User: The target is a bacterial SRPBCC family protein.

Target sequence: MAQVVNTIQINGSLEAIFDLVTTTRFWPQWRPATTGVGGVTERPMLPGDKIRERAVIGGKTYEGNWTVVDHTRPARVVLLMESGRIKISYSFQVSGSTTEFKRELEFHPEDFGAADPAALEKFMHAQSEQALQKLKALVEAILQAETRLEIGD

Starting minibinder: MREPSRREELLEIFEALYEEFFDDGNIEGIRKVFEEMDDDEMEAMIKLFREMKKNGNAFYLFI

Expert: Every structure and outcome here comes from computational prediction, with no assay behind it.

User: What does F21L do? The binder's F21, in helix 1, touches target I57 and G58 and makes a backbone hydrogen bond to G58.

Expert: Predicted affinity is essentially unchanged, so the starting design stays the baseline. Leucine gives up the packing but keeps the hydrogen bond, which needs no aromatic ring.

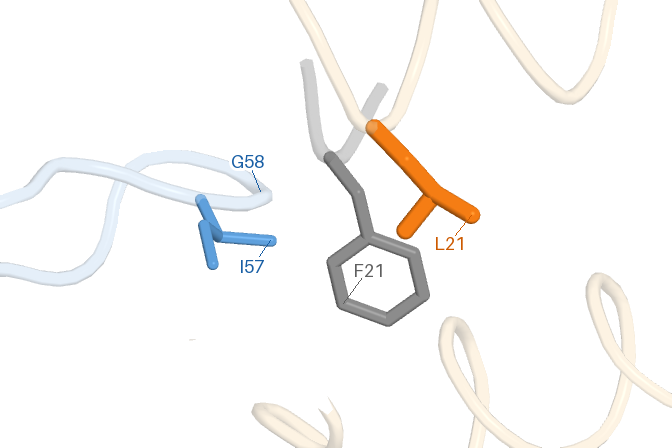
F21L beside target I57 and G58, with the old side chain gray, the new one orange and target residues blue. Dashes in these pictures mark polar contacts in a single prediction; the text goes by what most predictions agree on, which may be fewer bonds.

User: How about V33W/E41K? V33 in helix 2 touches target A126. E41 in helix 3 contacts target A119, sits near D116 and forms a salt bridge with K122.

Expert: This pair is expected to reduce affinity sharply, and no reliable binding arrangement emerges. Tryptophan may be too bulky, and lysine may repel target K122, but their effects cannot be separated.

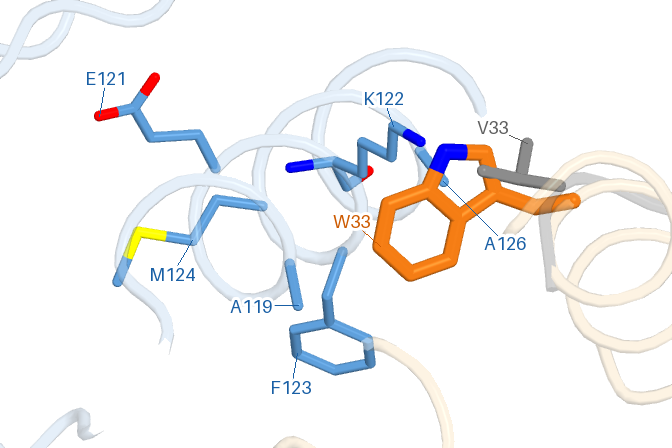
V33W, overlaid on the earlier pose, near target K122, F123 and A126.

User: And A44E/F49L, both in helix 3? A44 rests against target D116, and F49 against target F123.

Expert: The variant is expected to enhance affinity and becomes the baseline. E44 touches target A119, while L49 has no consistent partner. These contacts do not explain the gain, and neither substitution can take the credit alone.

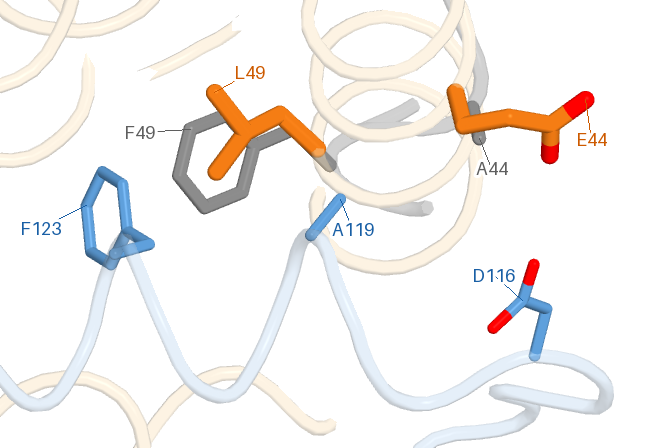
A44E/F49L with target D116, A119 and F123.

User: What does F21L do on this baseline, where F21 touches target I57 and hydrogen-bonds to G58?

Expert: Again, no real change in affinity is predicted, and the baseline stands. Leucine preserves both interactions, suggesting that a smaller hydrophobic side chain is enough.

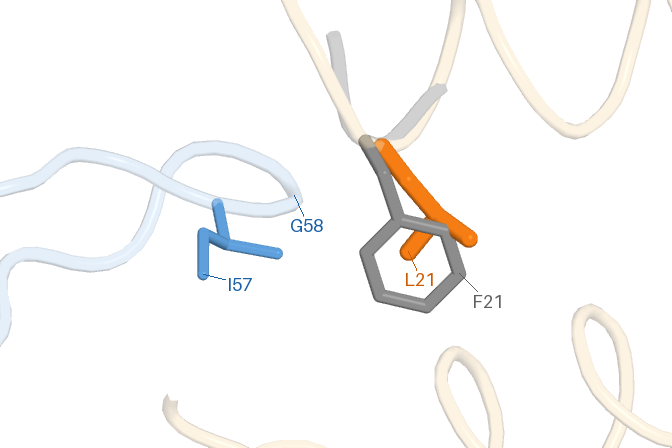
F21L next to target I57 and G58.

User: What about F59V/F62V in helix 4? The binder's F59 lies against target Y62, G64 and M81, and its F62 against target I57.

Expert: A large reduction in affinity is expected. V59 contacts target F112 instead, and V62 only grazes target R31, P32, E53 and A55. Valine may be too short to replace these rings, and it favors helices poorly, though either position could be responsible.

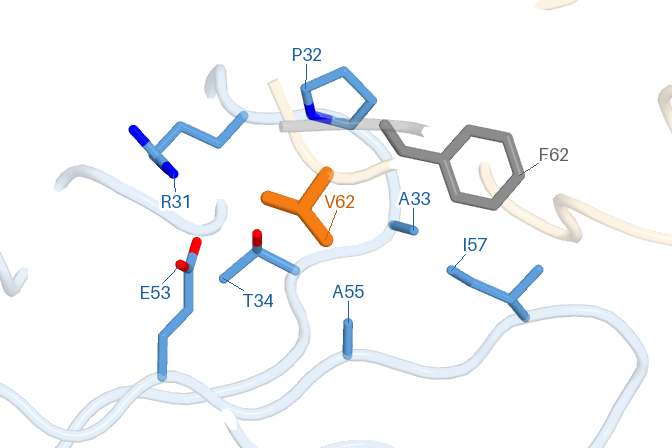
F62V among target R31, P32, E53, A55 and I57.

User: How does I30F/V33R fare in helix 2? I30 just brushes target Q130, and V33 touches target F123 and A126.

Expert: It is expected to reduce affinity. F30 reaches target F123, A126 and Q127, while R33 keeps A126 and forms a salt bridge with target E129. However, the binder's M45 loses target L120, so the larger side chains may disturb the fit nearby.

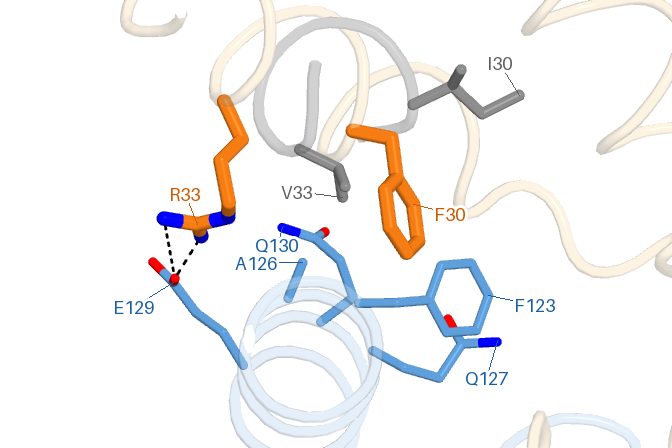
I30F/V33R facing target F123, A126, Q127, E129 and Q130.

User: What happens with L61K? This helix 4 leucine sits against target F123.

Expert: Predicted affinity falls steeply, and the binder can no longer be placed with confidence. A likely cause is the cost of burying a charge on a hydrophobic surface.

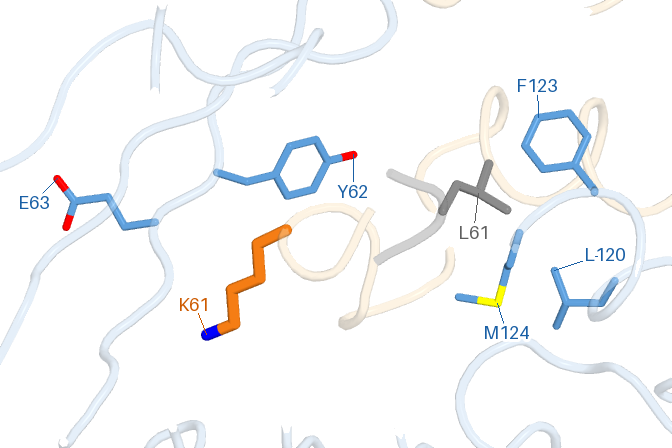
L61K, overlaid on the earlier pose, near target Y62, L120, F123 and M124.

User: And N26R/M45L? N26 in helix 2 hydrogen-bonds to target Q130, and M45 in helix 3 covers target A119, L120 and F123.

Expert: Together they are expected to reduce affinity greatly, leaving no dependable model of the complex. Arginine could disrupt the hydrogen bond, or branched leucine could fit worse than flexible methionine. Neither is tested alone.

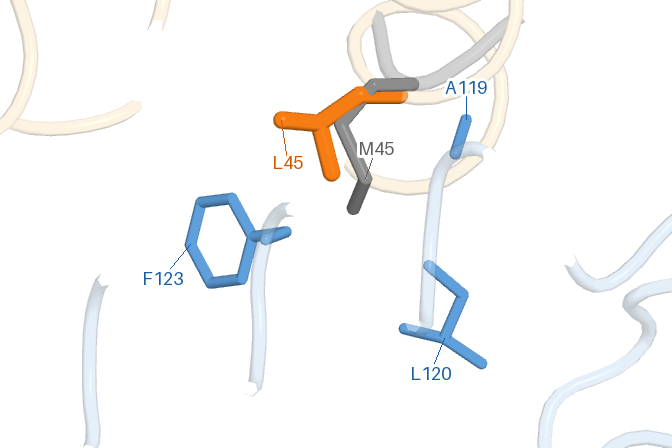
M45L, overlaid on the earlier pose, beside target A119, L120 and F123.

User: What does Y18F do? Y18, in helix 1, leans on target F123.

Expert: Expected affinity drops substantially. F18 keeps no stable contact, and the binder's F14 also loses target F123. Only a hydroxyl is removed, so it probably helps position the ring, perhaps through a polar interaction.

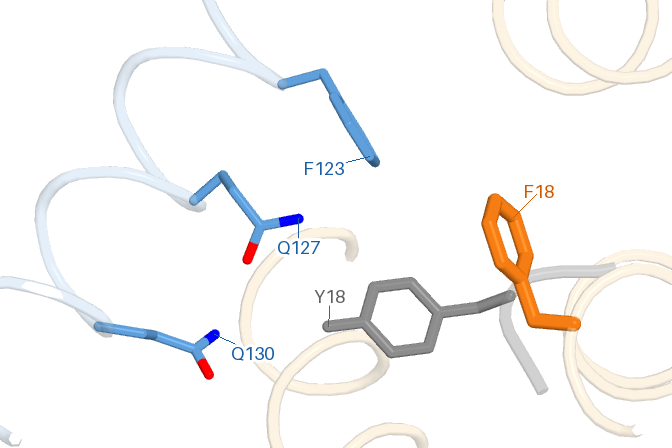
Y18F near target F123, Q127 and Q130.

User: What about F62M, at the helix 4 position touching target I57?

Expert: This substitution is expected to enhance affinity greatly, and it joins A44E/F49L in the baseline. M62 lies against target E53, A55, Y62, E63 and G64. Its long, flexible side chain probably settles along these strands in a way a rigid ring cannot.

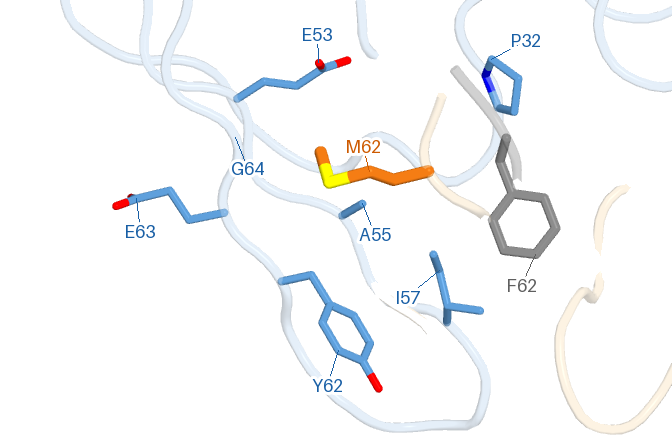
F62M with target E53, A55, I57, Y62, E63 and G64.

User: How does M37F do? M37, in the loop between helices 2 and 3, contacts target A119 and K122.

Expert: A reduction in affinity is predicted. F37 keeps both partners, but the binder's I30, V33 and E41 lose contacts with the same target helix. The stiffer ring may hold its neighbors away.

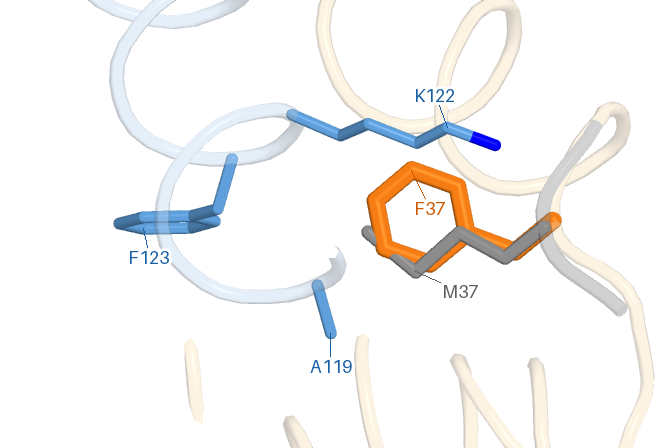
M37F beside target A119, K122 and F123.

User: And I30S? In this baseline, I30 sits against target F123, A126 and Q127.

Expert: That is expected to reduce affinity severely. Serine makes no lasting contact, the binder's D24 loses its backbone hydrogen bond to target K134, and N26 leaves target Q130. Isoleucine's hydrophobic bulk appears to anchor this whole stretch.

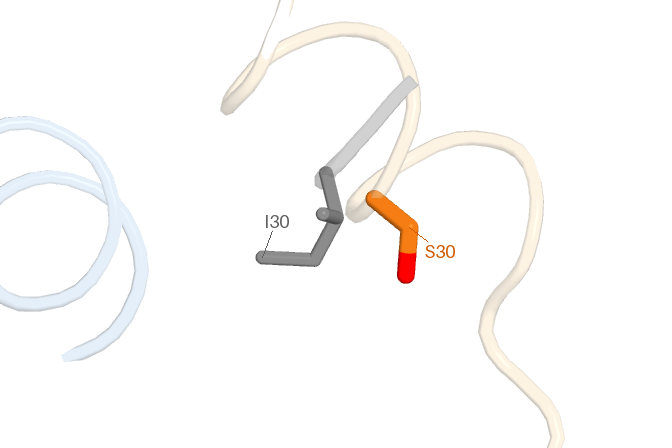
I30S, with the old binder overlaid on the new pose and no target residue close enough to draw.

User: What about F21N/M37F? F21 touches target I57 and hydrogen-bonds to G58, while M37 meets target A119 and K122.

Expert: The predicted loss of affinity is large. F37 keeps its partners, but N21 only skims target A33 and V56, and the hydrogen bond disappears. Since M37F alone costs less, asparagine probably adds to the loss. Unlike leucine, it offers little hydrophobic surface to target I57.

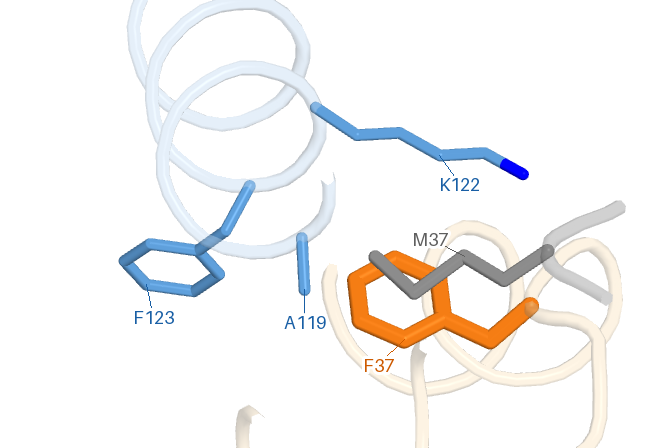
M37F near target A119, K122 and F123.

User: And M37F/F59P? M37 has those same partners, and F59 rests on target Y62 and M81.

Expert: This variant is expected to reduce affinity. The binder shifts, bringing F37 against target K122 and A126, and P59 against target F123. Proline may distort helix 4, but M37F alone gives a broadly similar loss, so proline's share is unclear.

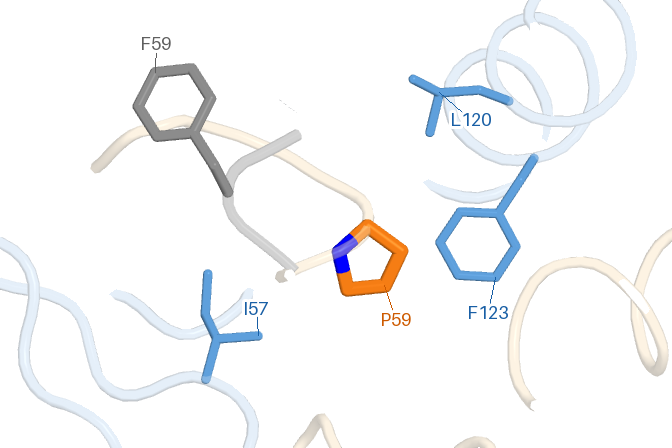
F59P, with the old binder overlaid on the new pose, near target I57, L120 and F123.

User: What does A58L do? The binder's A58, in helix 4, touches target I57 and Y62, and its backbone hydrogen-bonds to Y62.

Expert: Affinity is expected to fall sharply. Leucine still touches both residues, but that hydrogen bond is lost, as is one from the binder's G56 backbone to target K60. The larger side chain probably pushes the backbone away from the target strand.

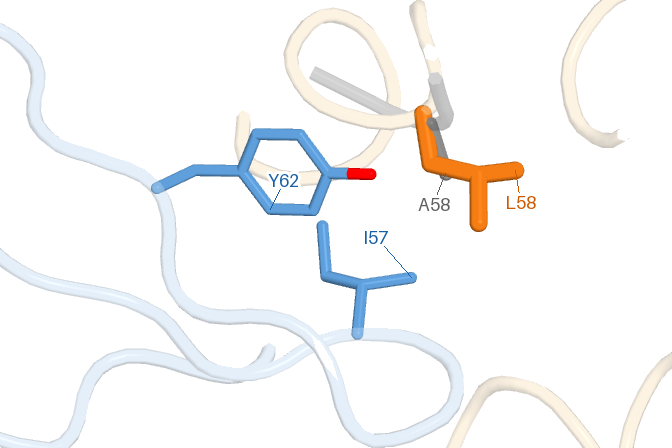
A58L against target I57 and Y62.

User: How about L61Y/M62K? L61 now touches target I57, and M62 spans target E53, A55, Y62, E63 and G64.

Expert: The prediction is a major reduction in affinity. The binder repositions, with Y61 against target A55, I57 and Y62, and K62 retaining only target Y62. Lysine's charge may not suit methionine's site despite target E53 nearby, though the bulkier tyrosine could also contribute.

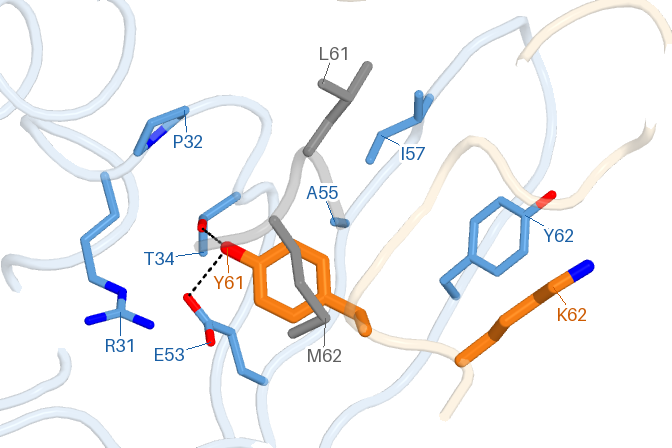
L61Y/M62K, with the old binder overlaid on the new pose, near target E53, A55, I57 and Y62.

User: And Y60R/M62A? Y60 in helix 4 contacts target I86, D111 and F112, while M62 lies along the target strands around A55 and Y62.

Expert: These are expected to reduce affinity heavily. The pose changes, R60 moves to target Y62, and A62 makes only glancing contact with target R103. Losing two large packing side chains is the likely cause, though their shares are unknown.

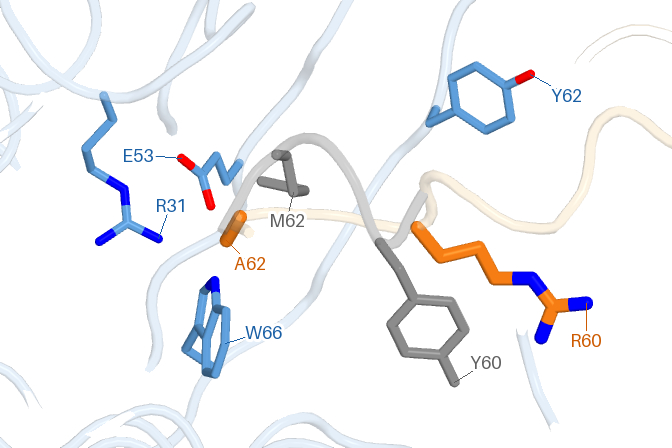
Y60R/M62A, with the old binder overlaid on the new pose, near target R31, E53, Y62 and W66.

User: What happens with G25E? G25, in the loop before helix 2, has no regular contact with the target.

Expert: Predicted affinity is much lower. E25 finds no partner either, while the binder's D24 loses its hydrogen bond to target K134 and I30 loses target F123. Glycine may permit a backbone turn that positions these neighbors.

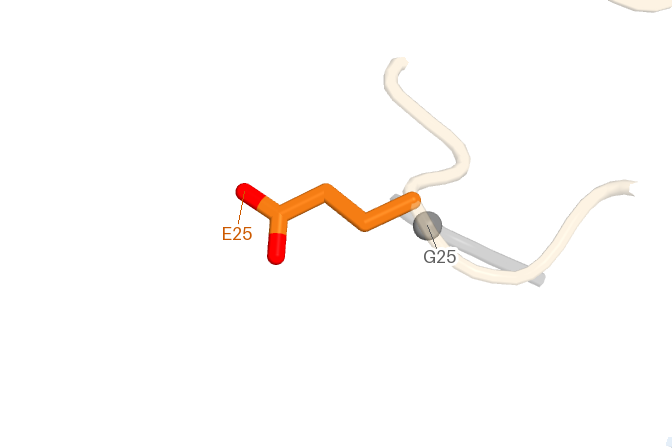
G25E, with the old binder overlaid on the new pose and no target residue close enough to draw.

User: What about I30M/Y60L? I30 touches target F123, A126 and Q127, and Y60 touches target I86, D111 and F112.

Expert: The pair is expected to reduce affinity. M30 keeps isoleucine's partners, whereas L60 retains only target F112, and the binder's M62 loses target Y62. That points to leucine covering less surface than tyrosine, although an effect of I30M cannot be excluded.

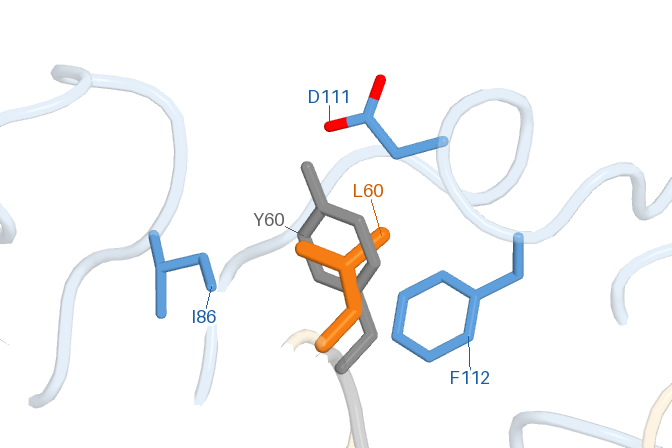
Y60L with target I86, D111 and F112.

User: Which design is best overall, and what does this target want from a binder?

Expert: The best is A44E/F49L/F62M, with a confidently modelled interface and much higher predicted affinity than the start.

Final sequence: MREPSRREELLEIFEALYEEFFDDGNIEGIRKVFEEMDDDEMEEMIKLLREMKKNGNAFYLMI

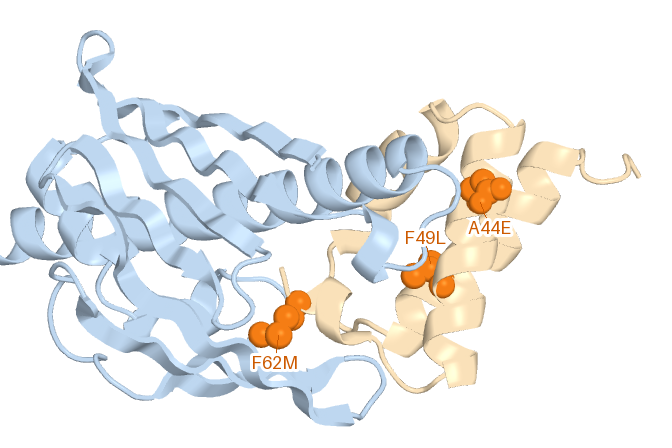
The final complex, with the target pale blue, the binder pale orange and side chains that differ from the start as orange spheres.

The predictions favor hydrophobic cover for the target helix around F123, supplied by the binder's F14, Y18, I30 and M45. Position 18 prefers tyrosine, which hydrogen-bonds to target Q127 in the final model. Position 30 needs hydrophobic bulk, and position 37 prefers methionine to phenylalanine. Binder E41 adds a salt bridge to target K122.

Along the target strands, they favor a close fit from helix 4: small alanine at 58, hydrophobic leucine at 61 and, above all, flexible methionine at 62. The rings of F59 and Y60 seem worth keeping, although they are only changed in pairs. Position 21 accepts phenylalanine or leucine beside target I57, and glycine at 25 appears to support the loop that reaches target K134.

The predictions argue against a positive charge at 61, a small polar residue at 30, and added bulk at 58, where backbone hydrogen bonds seem to need a close approach to the target.